# Shaping an antibody Fv against a Bacillota helix-turn-helix protein

Target sequence: MVLFAQRLKEIRVSQKITQKAVAEFLNIKETSYQHYEYGKREPNYETLFKLCHYFNVSADYLLGLSDDPIIHRKEDTHEQ

Starting antibody: VH: EVQLVQSGAEVKKPGASVKVSCKASGFSLTTFGVHWVRQRPGQGLEWIGWIAQHRGRLMFDPKFQGKARITVDASISTAYLELSRLRSDDTAVYYCSRLLLKYWGQGTLVTVSS VL: AVVMTQTPLSLPVTLGQPASISCKSSQSLESKDGDTLLNWFQQRPGQSPKRLIYLASNRDSGVPDRFSGSGSGTDFTLKISRVEAEDLGVYYCWQDSFDTSTFGQGTKLEIK

The predicted pose of the binder on its target:
């Protein structure tokens, strides 16, 4: 089951971030972002990529393929 | 699947300090904030504080301000709660929790007695 | 500070009958984004708390559908449509709509 809208809302709220802040990061209108959380809009590849980095969560978690939010990439590559 | 594993039980004397650890098995602590909650014998849940290192946030319930410290060592996926100047009424089970309290550690009993 | 008041503090029930637990906050939990950060938890004896309901009305995966959450603003309710023996324990509401969060006092669900 695809859980993108549900998980997006839960993680944004858990990090205490406003919808406006995420919309500004994505450089879209706040109403356009709200449609992601309402399940009325699906992200393209670029948007999903940005959300994973912004929230520091895996695409598998956001899509509902895994309950593991960790981005599985090479460790110790986070410079700066 | 997701596990939060806490350090073992502690017995302390009044006036001492204790440091409880909470290791996140299988995921990074930088993704979600870590909450600390205590439960004194026969009593309800008390929220202590919360840290979200990813967002630079650290907050405490006023009654724990200056008593509790919360830190994260992201390199080993471990959060810590340190309590100072322990009193007998600090005897409690201490829990760590994440993601709007969806995931809970097993609890760490801290006993403060002379 | 936001005060969370649960009623009743003790709720004796007959198996198979409905149960209802109230949680009232001293301030509205509604955000301007439409988020209501009110969660419900179950704690069975000797166990860590288990989240049942998040964001006022969303049931967690694996939680039986006899559990439901409702309410907005300052008034919230957890309902169990048919109490089963496994439902015994203490139930807590929790708010996280502000910089600090708060638990209710707990409601002990016990069999008559």
């Amino acid at each position: 089951m695809v859980l993108f809208a549900q998980r997006l809302k839960e993680i944004r709220v858990s990090q205490k971030i406003t919808q406006k802040a995420v919309a500004e990061f994505l450089n879209i209108k706040e109403t356009s972002y709200q449609h992601y959380e309402y399940g009325k809009r699906e992200p393209n590849y670029e948007t999903l990529f940005k959300l994973c980095h912004y929230f520091n969560v895996s695409a598998d978690y956001l899509l509902g393929l895994s309950d593991d939010p960790i981005i599985h990439r090479k460790e110790d590559t986070h410079e700066q | 699947e997701v596990q939060l594993v806490q350090s073992g039980a502690e017995v302390k004397k009044p006036g001492a300090s204790v440091k409880v650890s909470c290791k996140a098995s299988g995921f990074s602590l930088t993704t979600f904030g870590v909450h600390w909650v205590r439960q004194r014998p026969g009593q309800g849940l008390e929220w202590i504080g919360w840290i979200a290192q990813h967002r630079g946030r650290l907050m405490f319930d006023p009654k724990f301000q200056g008593k509790a410290r919360i830190t994260v060592d992201a390199s080993i996926s471990t959060a810590y709660l340190e309590l100072s100047r322990l009193r007998s009424d600090d005897t409690a089970v201490y829990y760590c929790s994440r993601l709007l309290l969806k995931y809970w550690g097993q609890g760490t009993l801290v006993t403060v007695s002379s | 500070a936001v005060v969370m008041t649960q009623t009743p503090l003790s709720l004796p029930v007959t198996l198979g009958q409905p149960a209802s637990i109230s949680c009232k906050s001293s301030q509205s939990l509604e955000s301007k984004d439409g988020d209501t950060l009110l969660n419900w938890f179950q704690q069975r004896p000797g166990q860590s708390p288990k989240r049942l309901i998040y964001l006022a009305s969303n049931r967690d995966s694996g939680v039986p559908d006899r559990f439901s959450g409702s309410g907005s603003g300052t008034d919230f309710t957890l309902k169990i449509s048919r109490v089963e023996a496994e439902d015994l324990g203490v139930y807590y509401c929790w708010q996280d709509s502000f910089d600090t969060s708060t638990f209710g006092q707990g409601t002990k669900l016990e069999i008559k």

The site on this helix-turn-helix protein centres on a helical stretch from Lys9 to Gln15 and the following loop, with a second patch around Asn56, Tyr61 and Pro69. Numbering is sequential along each chain. Antibody residues are marked heavy or light, and unmarked residues are the target's.

All structures and binding outcomes are predictions, untested by experiment. Each design mutates the reference, meaning the best antibody so far.

## Design 1

Q: Heavy Gly26 grazes Asp68 and Ile70, and heavy Leu99 rests against Glu10. Hypothetically, would heavy Gly26His + Leu99His make binding worse or better?

A: Neither, by prediction, so the reference stays. Heavy His26 remains peripheral, while heavy His99 leaves Glu10 and just brushes Tyr61. New packing between heavy Phe32 and Ser14 may compensate.

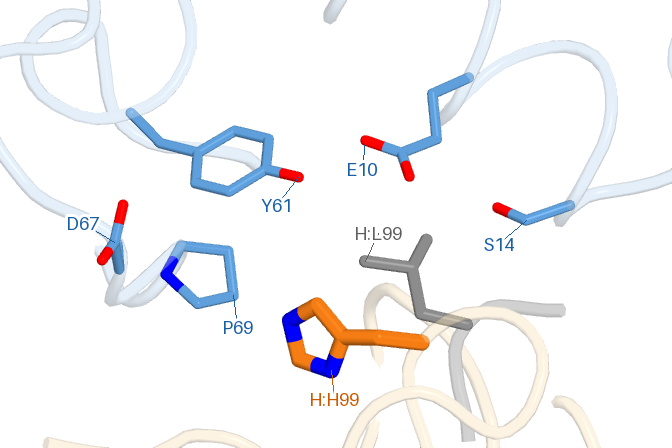
Heavy Leu99His, with the old side chain gray, the new one orange, and target Glu10, Ser14 and Tyr61 blue. Each close-up shows one of several predicted models, with close polar atoms joined by dashes; the text follows the consensus of the predictions, so the two can differ.

## Design 2

Q: Light Asp96, in CDR-L3, holds Lys16 through a salt bridge and a backbone hydrogen bond. May I ask whether light Asp96Trp is bad news for binding?

A: No, it's very good news: predicted binding is far better, and this becomes the reference. The tryptophan keeps the backbone bond and lies against Ser14 and Lys16, while heavy Trp50, His54 and Arg57 gain contacts with Gln15 or Lys16. Covering this surface with a broad ring probably outweighs the lost salt bridge.

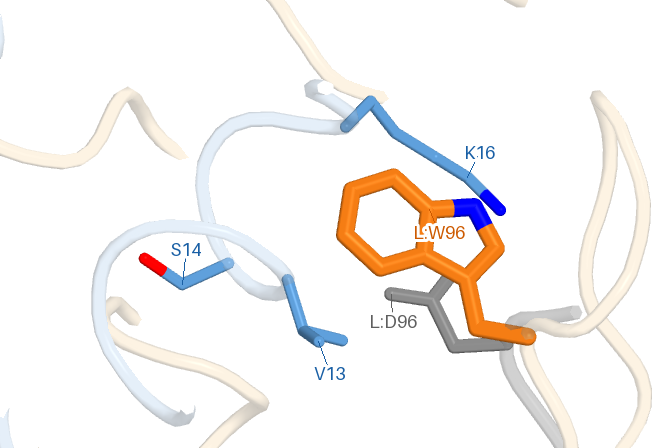
Light Asp96Trp beside target Val13, Ser14 and Lys16.

## Design 3

Q: Heavy Thr31 hydrogen-bonds to Gln15 and Asn56 and touches Pro69, while heavy Arg57 bonds to the Lys16 backbone. Does heavy Thr31Asp + Arg57Trp outperform the reference?

A: No, it is predicted to underperform. The aspartate engages Asn56 but releases Gln15 and Pro69, and the tryptophan meets Lys16 without a hydrogen bond. Lost bonds to Gln15 and Lys16 may be the cost, though neither mutation can be singled out.

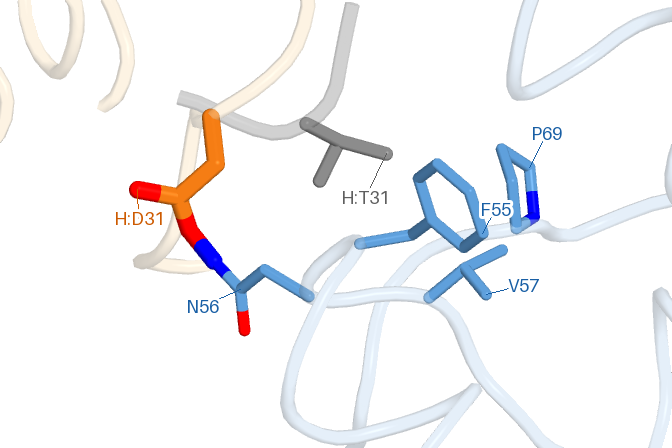
Heavy Thr31Asp near target Asn56, Val57 and Pro69.

## Design 4

Q: Heavy Arg57 reaches the Lys16 backbone, and light Gly34 skims Lys9. Before I order heavy Arg57Asn + light Gly34Tyr, does the pair hurt binding?

A: Yes, modelled binding suffers. The asparagine scarcely reaches Gln15, the tyrosine finds no lasting partner, and heavy Met59 leaves Lys16. Asparagine may be too short to replace arginine, but the tyrosine could also contribute.

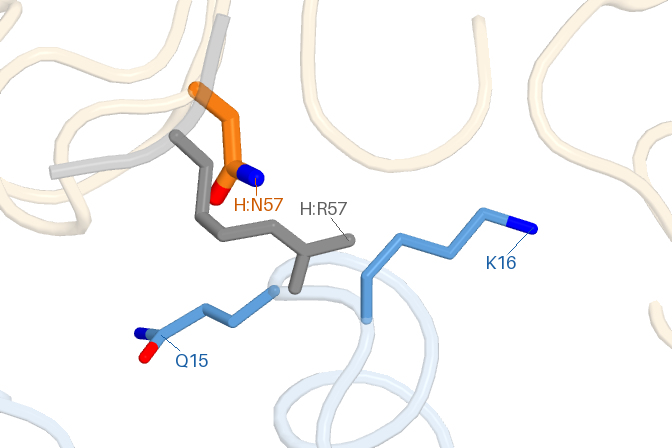
Heavy Arg57Asn with target Gln15 and Lys16.

## Design 5

Q: Light Asp35, in CDR-L1, touches Val13 and forms salt bridges with Lys9 and Arg12. What verdict would you give light Asp35Trp?

A: Very unfavourable; predicted binding drops sharply. The ring leans on Lys9, but both salt bridges vanish. A neutral side chain apparently cannot satisfy this positively charged patch.

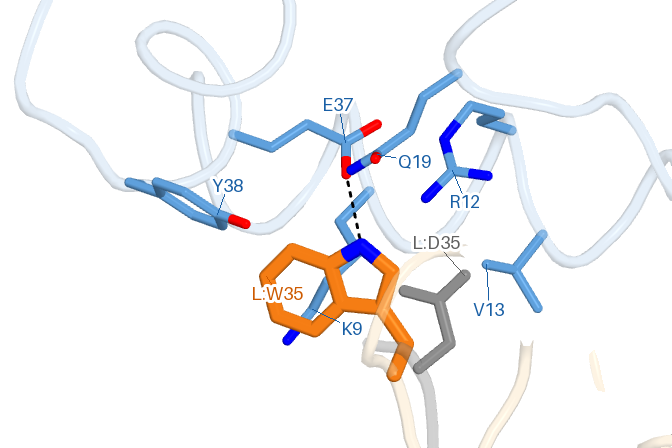
Light Asp35Trp among target Lys9, Arg12 and Val13.

## Design 6

Q: Heavy Ala52, in CDR-H2, has no consistent target contact. Would heavy Ala52Leu disrupt binding?

A: No, computed binding looks undisturbed, and the reference stays. Leucine reaches Gln15 and heavy Arg57 bonds to that residue's backbone, but heavy His54 loses its Gln15 bond and heavy Met59 leaves Lys16. The gains and losses plausibly cancel.

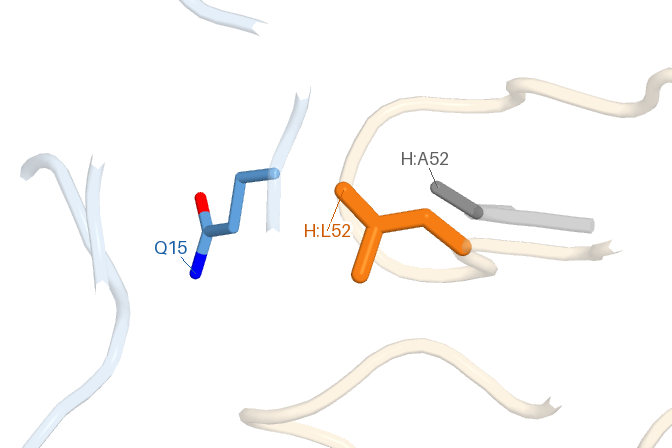
Heavy Ala52Leu next to target Gln15.

## Design 7

Q: In CDR-H1, heavy Thr31 contacts Gln15, Asn56 and Pro69, and heavy Phe32 sits against Ile11, Val57 and Pro69. Would heavy Thr31Gly + Phe32Leu make binding worse or better?

A: Better, as modelled, and both mutations join the reference. Glycine keeps the backbone bond to Gln15, and leucine retains only Pro69. Nearby, heavy Phe27, Ser28 and His54 gain packing with Asp68, Ile70 and Asn56, respectively. Smaller residues may let the loop settle differently, though the credit belongs to the pair.

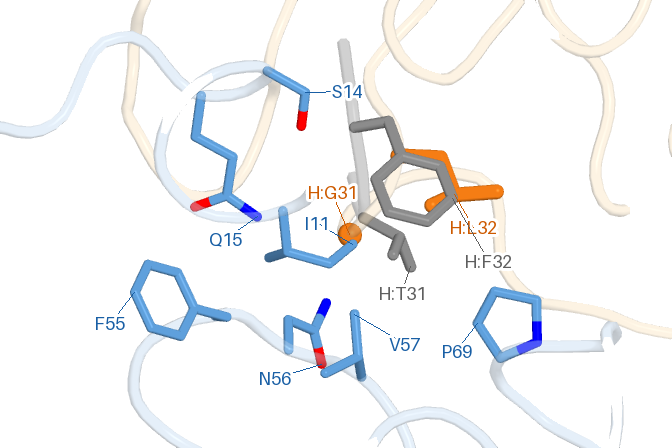
Heavy Thr31Gly + Phe32Leu with target Ile11, Gln15, Asn56, Val57 and Pro69.

## Design 8

Q: Light Asp35 still pairs with Lys9 and Arg12, close to the like-charged Glu37. If you don't mind my asking, is light Asp35Leu bad news?

A: Yes, predicted binding is far worse. Leucine touches Lys9 but forms no salt bridge. Since it is much nearer aspartate's size than tryptophan is, missing charge seems a likelier cause than bulk.

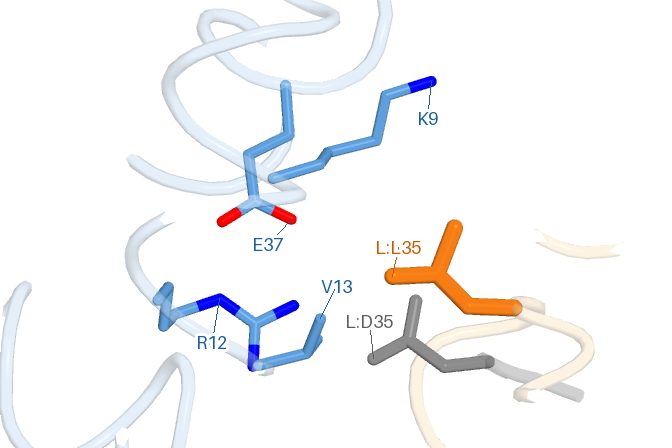
Light Asp35Leu beside target Lys9, Arg12, Val13 and Glu37.

## Design 9

Q: Heavy Gly31 bonds to Gln15 through its backbone. Does heavy Gly31Leu outperform the reference at binding?

A: No, it underperforms in the prediction. The Gln15 bond disappears, leucine only brushes Asn56, and heavy Phe27, Ser28 and Thr30 each lose a contact. This side chain seems to shift the loop without packing well enough to compensate.

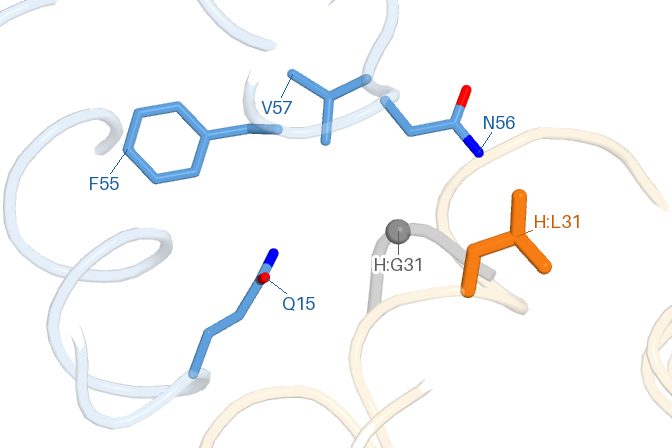
Heavy Gly31Leu near target Gln15, Asn56 and Val57.

## Design 10

Q: Light Asp33 forms a salt bridge with Arg12 and bonds to the Gln19 backbone, while light Asp35 bridges to Lys9 and Arg12. Before light Asp33Pro + Asp35Gly goes on the order sheet, does it hurt binding?

A: Yes, expected binding suffers badly. No reliable bound arrangement emerges, so the new contacts are unknown. Removing both acids probably leaves Arg12 without an antibody partner, and proline and glycine may also reshape the loop.

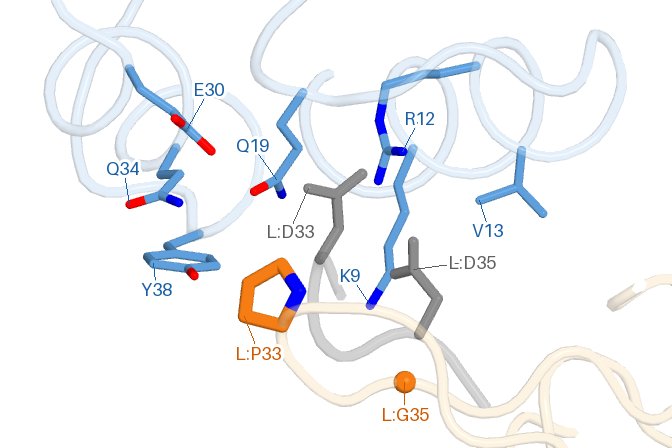
Light Asp33Pro + Asp35Gly overlaid on the reference pose, with target Lys9, Arg12 and Gln19.

## Design 11

Q: Heavy His54 hydrogen-bonds to Gln15 and the Phe55 backbone and touches Asn56. What is your verdict on heavy His54Tyr?

A: Unfavourable; computed binding goes down. Tyrosine keeps the Asn56 contact but neither bond. Its distant hydroxyl probably cannot stand in for histidine's ring nitrogens.

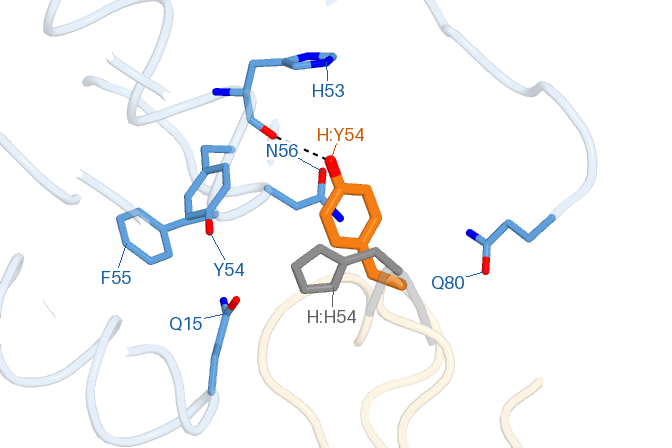
Heavy His54Tyr with target Gln15, Phe55 and Asn56.

## Design 12

Q: Light Asp35 lies against Val13 while pairing with Lys9 and Arg12. Would light Asp35Glu disrupt binding?

A: No, predicted binding is about the same, and the reference keeps aspartate. Glutamate loses the Lys9 bridge but holds Arg12 and Val13. This suggests that a negative charge facing Arg12 matters more than exact length.

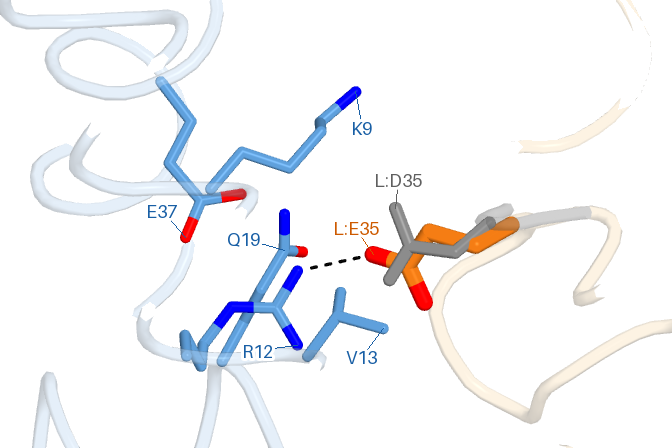
Light Asp35Glu among target Lys9, Arg12 and Val13.

## Design 13

Q: Heavy Leu100, in CDR-H3, nestles against Val13 and Ser14. Hypothetically, would heavy Leu100Phe weaken binding or strengthen it?

A: It is predicted to weaken it greatly. The antibody cannot be placed with confidence, so no new contacts explain the drop. A rigid, wider ring may simply not fit against the helix.

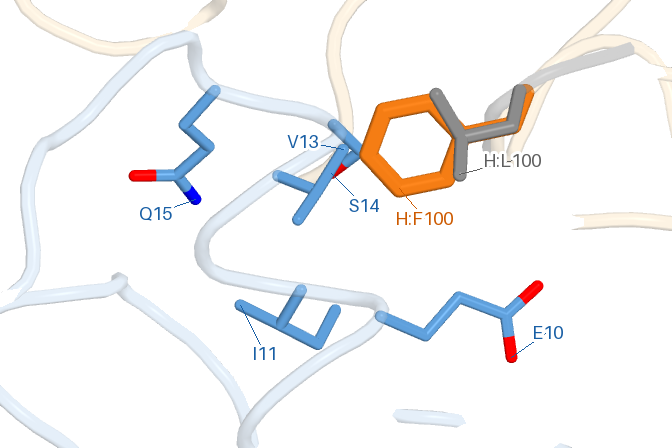
Heavy Leu100Phe overlaid on the reference pose, with target Glu10, Val13 and Ser14.

## Design 14

Q: Heavy Phe27 covers Asp68, Pro69 and Ile70, and heavy Gly31 bonds to Gln15. May I ask whether heavy Phe27Leu + Gly31Tyr is bad news?

A: No, the prediction is neither good nor bad, and the reference stays. Heavy Leu27 only grazes Ile70, while heavy Tyr31 trades the Gln15 bond for packing against Asn56. That packing, with new contacts from heavy Leu32 and light Leu37 and Trp96, may offset the losses.

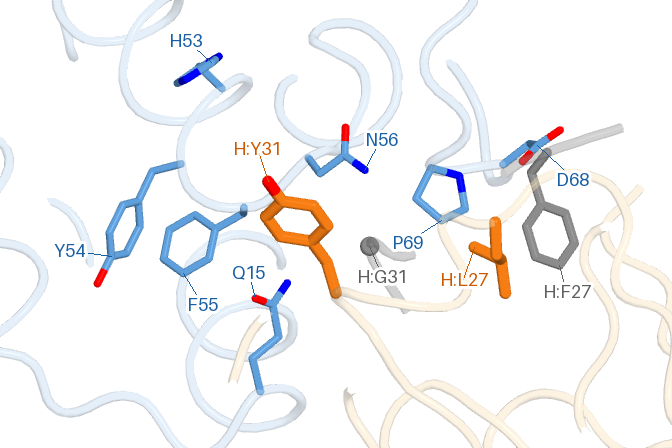
Heavy Phe27Leu + Gly31Tyr near target Gln15, Asn56, Asp68 and Pro69.

## Design 15

Q: Heavy Ala52 still lacks a steady partner, in a reference that now carries heavy Gly31 and Leu32. Does heavy Ala52Leu outperform it?

A: Yes, it is predicted to outperform, and becomes the reference. Leucine again meets Gln15, and this time only the contact between heavy Trp50 and Lys16 is lost. The same mutation is neutral in design 6, so its benefit appears to depend on the altered CDR-H1.

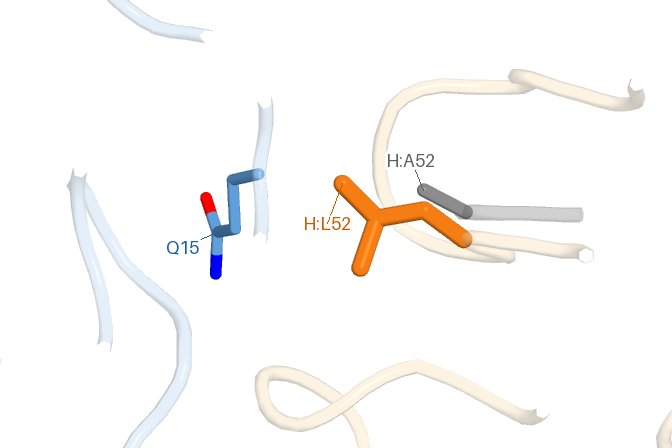
Heavy Ala52Leu beside target Gln15.

## The resulting antibody

The best design overall: VH: EVQLVQSGAEVKKPGASVKVSCKASGFSLTGLGVHWVRQRPGQGLEWIGWILQHRGRLMFDPKFQGKARITVDASISTAYLELSRLRSDDTAVYYCSRLLLKYWGQGTLVTVSS VL: AVVMTQTPLSLPVTLGQPASISCKSSQSLESKDGDTLLNWFQQRPGQSPKRLIYLASNRDSGVPDRFSGSGSGTDFTLKISRVEAEDLGVYYCWQWSFDTSTFGQGTKLEIK

It carries light Asp96Trp and heavy Thr31Gly + Phe32Leu + Ala52Leu. Its interface is confidently modelled, and its predicted binding is far better than the starting antibody's.

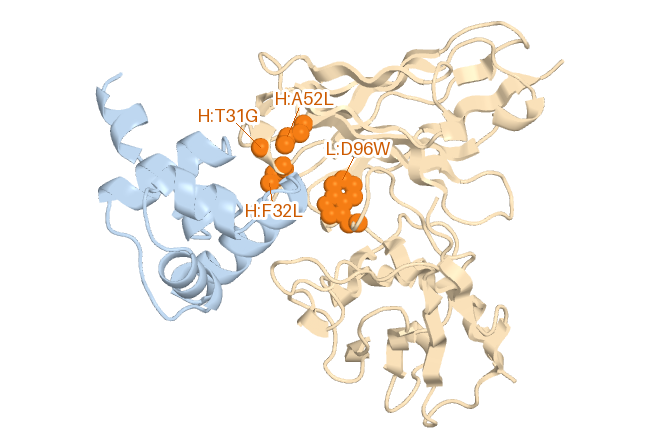
The whole final complex, with the target pale blue, the antibody pale orange and the mutated side chains as orange spheres.

## What this target wants

The predictions favour acids facing Lys9 and Arg12. Light position 35 accepts aspartate or glutamate, and light Asp33 also pairs with Arg12. Further along the helix, they favour fitted packing: light Trp96 across Val13, Ser14 and Lys16, and heavy Leu100 against Val13 and Ser14.

Around Gln15 and Asn56, they favour hydrogen-bonding side chains at heavy His54 and probably heavy Arg57, alongside the unmutated heavy Thr30 and Arg55. The compact pair of heavy Gly31 and Leu32 suits this region, and with it in place, heavy Leu52 adds useful packing against Gln15.

The changes to avoid, by prediction, are neutral residues at light 35, phenylalanine at heavy 100, tyrosine at heavy 54 and leucine at heavy 31.